Designing a nanobody against a RelE/ParE family toxin

The starting design is a nanobody (VHH) that sits across a strand and neighbouring helices of its target, a type II toxin-antitoxin system RelE/ParE family toxin from Nostoc sp.

Target: MRLVFLELAVSDLASIRDYIGNANPSAAREVATRLQQIIKKLLVMPNIGKPGRVFGTRELVTPPIGKTVYVVVYGVQDTHLEILRILPGMRDIDRILDEADIDQE

Starting design: DVQLVESGGGLVQPGGSLRLSCAASGRTLRHYNLGWFRQAPGKAREFVVAISYSGSTKDAVSLEGRFTISRDNAKNTVYLQINSLRPEDTAVYYCASGVLLGDDDDYSEDDFSYWGQGTLVTVSS

Numbering is sequential along each chain, with no antibody scheme applied. All structures and binding effects here are computed, and none is measured.

In CDR1, binder R27 lies against target L6 and E7, H31 against A14, and Y32 against V10. In CDR2, Y53 rests on target R17. In CDR3, V99 covers target F5 and V10, L100 touches L3, F5, Q36 and K40, D111 forms a salt bridge with K40, and S113 runs along the strand. Substitutions are always in the binder and are made on the working design, the best so far.

1. Is predicted binding up, down or flat after L101->Q? Flat. This CDR3 position hydrogen-bonds to target Q36 through backbone with either residue, which may explain why the side chain matters little. Binder S113 loses its packing on target V4. The starting design remains the working design.

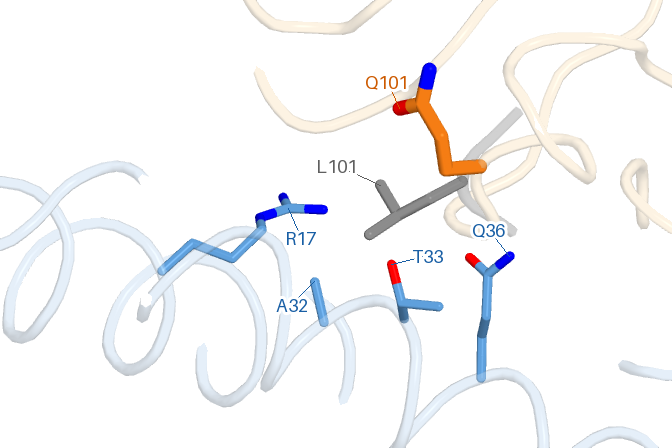
L101->Q near target R17, A32, T33 and Q36, with the old side chain gray, the new one orange and target residues blue. In every panel, a dashed line is a polar contact in that particular model; only those that persist from model to model count as bonds in the text.

2. Would you expect V99->M, L101->Q and S113->Q to push affinity up or down? Up, in the prediction. The longer methionine keeps target F5 and V10 and reaches hydrophobic L13, while M99 and binder H31 both gain backbone hydrogen bonds with R17. Q113 trades serine's strand hydrogen bonds and V4 contact for packing on L3 and F5. Since L101->Q alone is neutral, the gain probably comes from one or both of the others. All three carry forward.

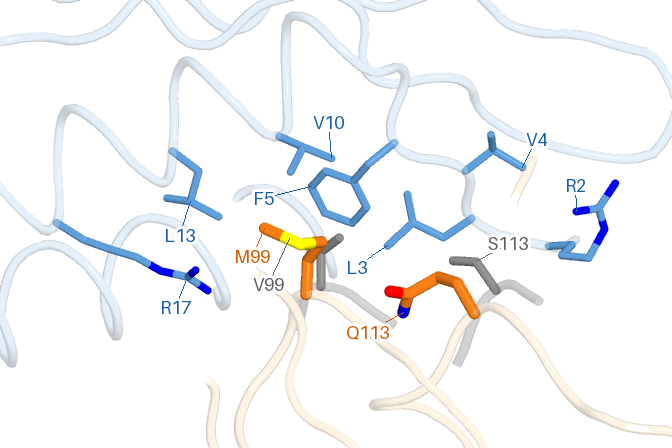
V99->M and S113->Q with target R2, L3, V4, F5, V10, L13 and R17.

3. Is the variant with Y32->I and D111->P predicted to hold the target as well as before? No, far less well, and it has no reliable pose. Isoleucine may lack the reach of the CDR1 tyrosine that covers target V10. Proline removes a CDR3 charge suited to target K40 and constrains the backbone. Either could be responsible, and neither is kept.

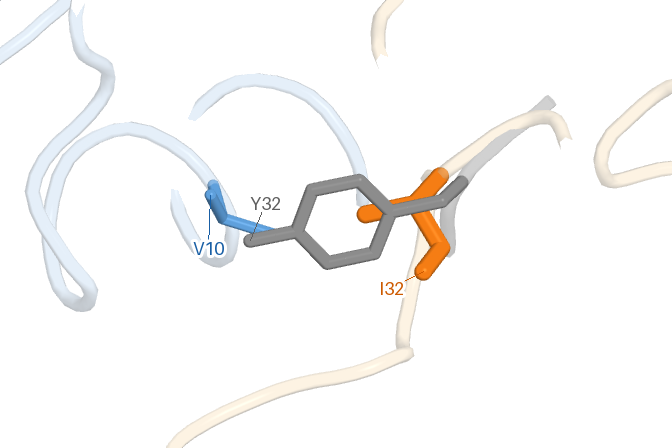
Y32->I, overlaid on the working design's pose, beside target V10.

4. Where does modelled binding go after G26->S and L100->H? Sharply down, with no dependable placement on the target. G26 in CDR1 has no lasting contact, though glycine may help shape its loop. L100 lies against target L3, F5, Q36 and K40, where a polar ring plausibly fits worse than leucine. The working design stays.

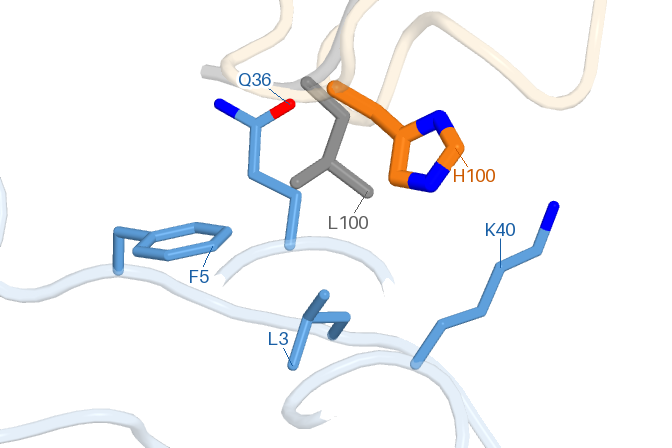
L100->H with target L3, F5, Q36 and K40.

5. What is your guess for affinity with Y32->R and Y53->N? It is predicted to fall a long way, and the pose becomes uncertain. Two aromatic rings go at once, one from target V10 and one from R17. A charged arginine and a short asparagine may be poor replacements for those flat packing surfaces. Both are dropped.

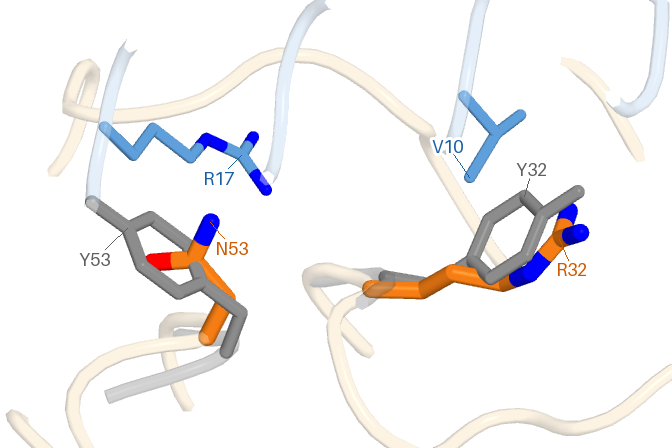
Y32->R and Y53->N, overlaid on the working design's pose, with target V10 and R17.

6. Does the modelled grip hold up with Y32->M, Y53->R and Y114->W? No, it weakens. M32 only grazes target V10, and R53 still lies on R17 but brings positive charges together. In CDR3, W114 packs on F5 and V10, where tyrosine only brushed the strand. Binder R27 also rearranges to form a salt bridge with target E7. These gains apparently fail to cover the losses, and the set is discarded.

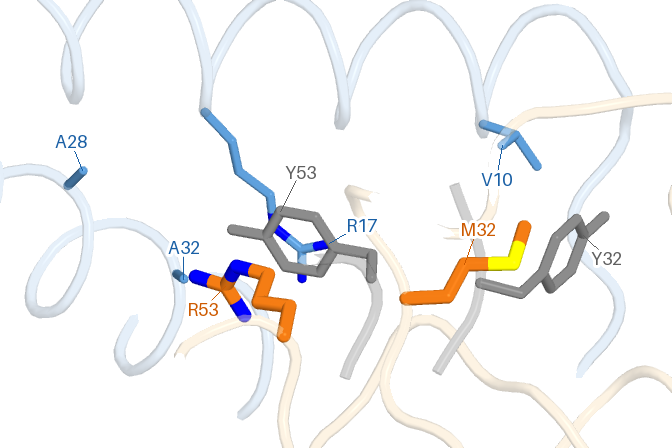
Y53->R and Y32->M with target V10, R17, A28 and A32.

7. Up, down or flat for computed binding after M99->Q, Q101->T and Q113->L? Far down, without a trustworthy pose. Glutamine is about as long as methionine but offers a polar amide to target F5, V10 and L13, a likely mismatch. The other CDR3 changes, beside Q36 and the strand, may contribute too. None carries forward.

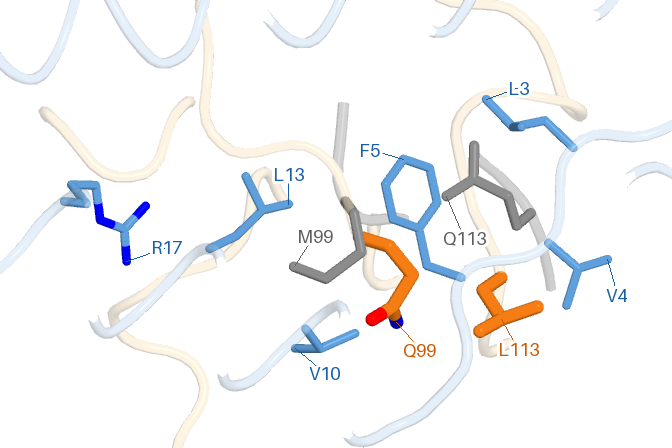
M99->Q and Q113->L with target L3, V4, F5, V10, L13 and R17.

8. Which way do you think R27->A and H31->R move affinity? Down, by the prediction. Alanine gives up arginine's hydrogen bond to the target F5 backbone and its packing on L6 and E7. R31 keeps histidine's contacts with V10 and A14 but lacks its backbone hydrogen bond with R17. Either CDR1 loss could matter, and the pair is set aside.

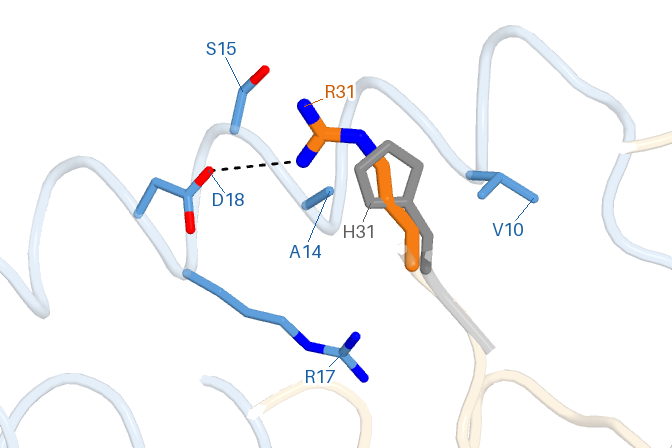
H31->R with target V10, A14, S15, R17 and D18.

9. With Y53->R and Q113->D, is the nanobody expected to hold on as well? No, much less well, and no convincing pose emerges. Arginine again faces the like charge of target R17, while aspartate puts a short, charged group where glutamine packs on L3 and F5. Both look unsuitable, though their effects cannot be separated. The working design is unchanged.

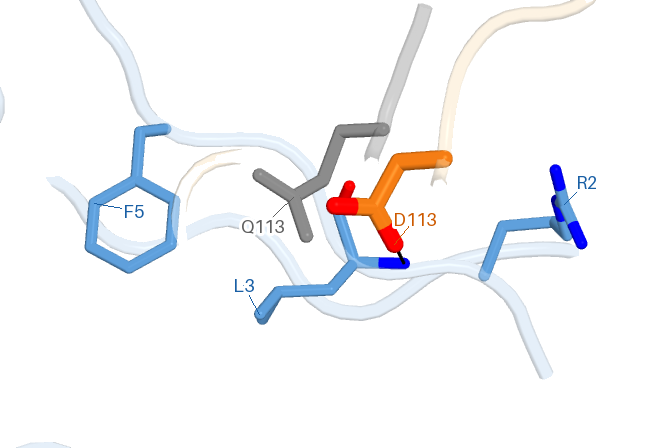
Q113->D with target R2, L3 and F5.

10. How does predicted binding respond to M99->N? It drops steeply, leaving the pose in doubt. This time position 99 changes alone. Asparagine is shorter and more polar than methionine, so it probably cannot fill the hydrophobic patch of target F5, V10 and L13. Methionine stays.

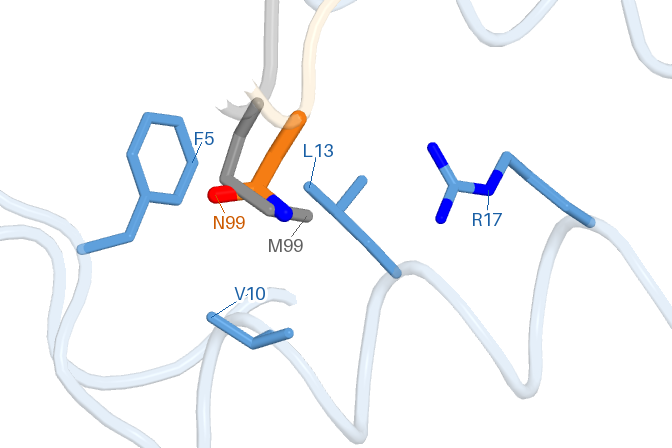
M99->N with target F5, V10, L13 and R17.

11. Would you call R27->I a push up or down for affinity? Up, as modelled. Isoleucine loses arginine's hydrogen bond to the target F5 backbone and its L6 packing, and only skims E7. Meanwhile, binder Q113 shifts from L3 to V4 and hydrogen-bonds to the F5 backbone itself. The benefit may therefore be indirect, although the contacts do not settle it. I27 joins the working design.

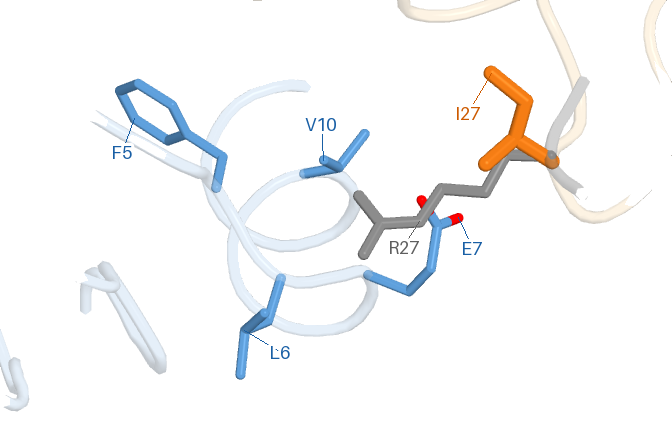
R27->I with target F5, L6, E7 and V10.

12. Does the variant with H31->R and Y53->W keep its predicted hold? Yes, and it holds far better. Tyrosine touches only target R17, whereas the larger tryptophan also spreads over A28, R29 and A32, and neighbouring binder S54 now meets R29. R31 keeps A14 and the backbone hydrogen bond with R17, and packs on V10 too. The broader aromatic surface is an appealing explanation, but neither substitution is tested alone. Both carry forward.

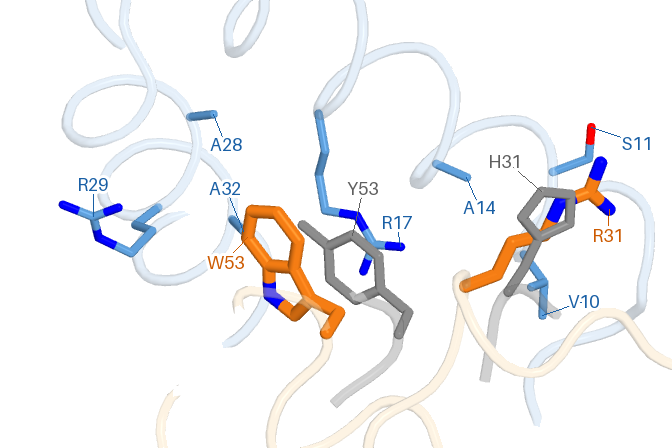
H31->R and Y53->W with target V10, S11, A14, R17, A28, R29 and A32.

13. Is computed binding up, down or flat after M99->F? Down, by a wide margin. Phenylalanine still touches target F5 and V10 but loses L13. Being hydrophobic is evidently not enough here, and a rigid ring probably cannot follow the path of methionine's slender chain. M99 is retained.

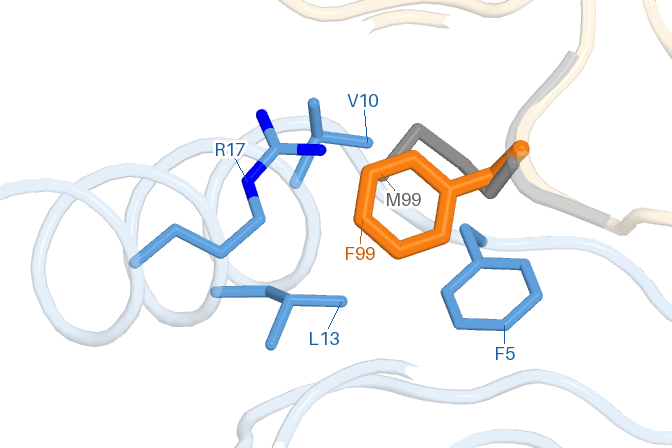
M99->F with target F5, V10, L13 and R17.

14. What do you expect M99->Y to do to affinity? The prediction falls heavily. Like phenylalanine, tyrosine meets target F5 and V10 and misses L13, and its hydroxyl gains no hydrogen bond to the target. The two rings together suggest that shape matters at this site. The working design keeps methionine.

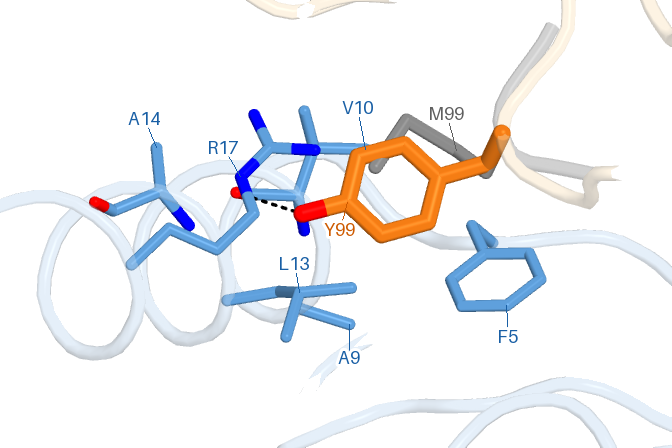
M99->Y with target F5, A9, V10, L13, A14 and R17.

15. Is the modelled hold as good with W53->K, L100->R and D111->G? No, it is far poorer, with no credible pose. Lysine replaces a broad ring with a positive charge near target R17 and R29, and arginine brings another near K40. Glycine removes an acid that by now only grazes K40. Repulsion and lost packing are both plausible causes, and all three are dropped.

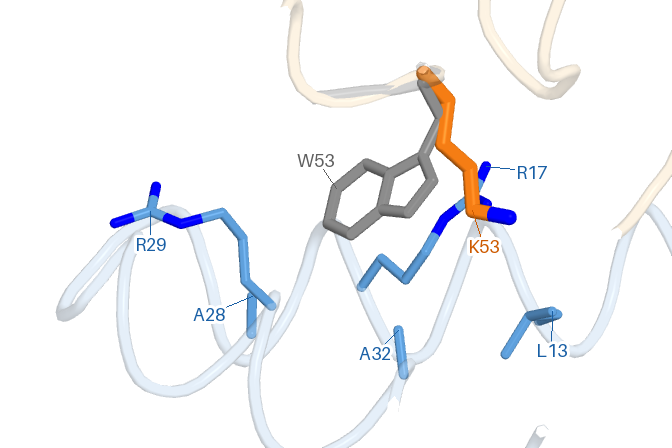
W53->K, overlaid on the working design's pose, with target L13, R17, A28, R29 and A32.

16. Which way does predicted binding go after I27->V, Y32->Q and L100->I? Far down. V27 loses the faint contact with target E7. Q32 lacks tyrosine's hydrogen bond to E7 and hardly reaches V10, which binder R31 also leaves. I100 keeps L3, F5 and Q36 but misses K40. M99 regains its backbone hydrogen bond with R17, yet the thinner packing seems to count for more. Nothing is kept.

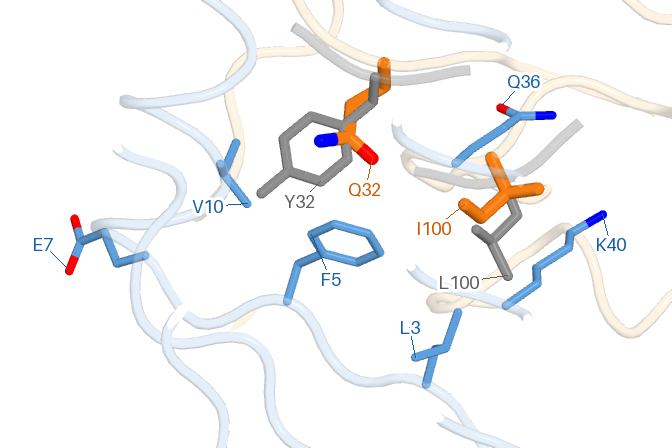
L100->I and Y32->Q with target L3, F5, E7, V10, Q36 and K40.

17. In your view, do D103->L and Y114->L raise or lower affinity? They lower it greatly, in the prediction. In CDR3, L103 exchanges a marginal contact with target K40 for packing on Q37. L114 cannot make tyrosine's hydrogen bond to E7 and has no persistent target contact, while binder Q113 loses its bond to the F5 backbone. Those polar links may outweigh the new packing. The working design stands.

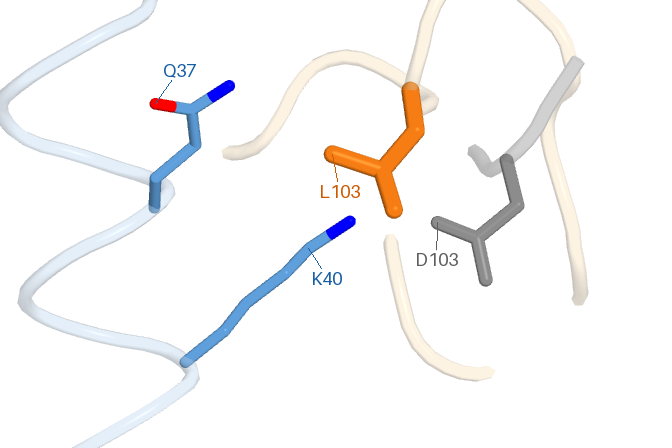
D103->L with target Q37 and K40.

18. Is the variant with S54->Q, L100->T and Q113->I expected to hold as well as before? No, far less well. Q54 keeps target R29 and adds a hydrogen bond to the P25 backbone, but binder W53 loses R29. The smaller T100 no longer reaches L3, and I113 packs on F5 in place of hydrogen-bonding to its backbone. A looser fit along the strand may be the cost, and the set is not kept.

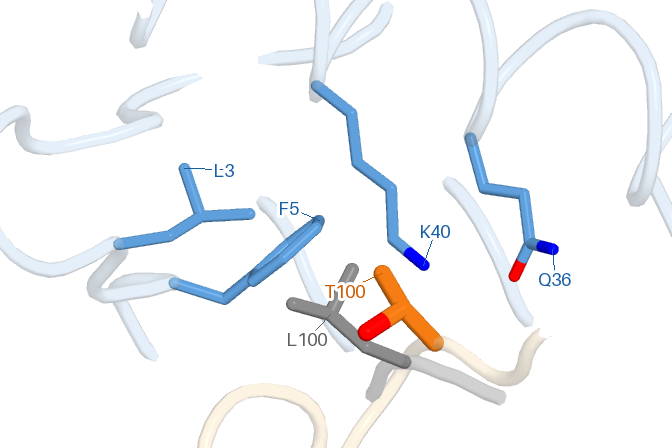
L100->T with target L3, F5, Q36 and K40.

The best overall is design 12, which carries R27->I, H31->R, Y53->W, V99->M, L101->Q and S113->Q. Its modelled interface is confident, and it is predicted to bind far better than the starting design.

Final design: DVQLVESGGGLVQPGGSLRLSCAASGITLRRYNLGWFRQAPGKAREFVVAISWSGSTKDAVSLEGRFTISRDNAKNTVYLQINSLRPEDTAVYYCASGMLQGDDDDYSEDDFQYWGQGTLVTVSS

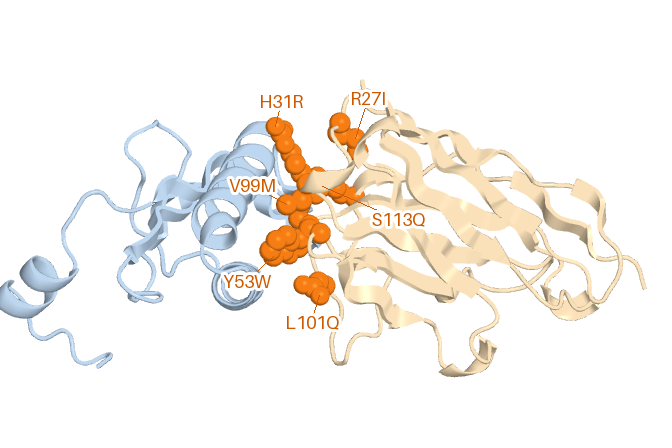
The whole final complex, with the target pale blue, the binder pale orange and side chains that differ from the start as orange spheres.

The predictions favor a binder that covers the hydrophobic surface around target F5. The clearest preference is at binder position 99, where a long, flexible, nonpolar methionine spans F5, V10 and L13. They also favor leucine at 100 against target L3, F5, Q36 and K40, and tryptophan at 53 across R17, A28, R29 and A32, though both readings rest on combined substitutions.

Around this core, the favored design has Y32 covering target V10, Y32 and Y114 hydrogen-bonding to E7, Q113 hydrogen-bonding to the F5 backbone, R31 lying along V10 and A14, and R30 pairing with D18. Isoleucine is preferred to arginine at binder 27 despite little direct contact, and 101 accepts leucine or glutamine.

The predictions argue most directly against rings or a short polar side chain at 99. Less certainly, they argue against positive charge at 53, polar or beta-branched residues at 100, and giving up the tyrosine at 32.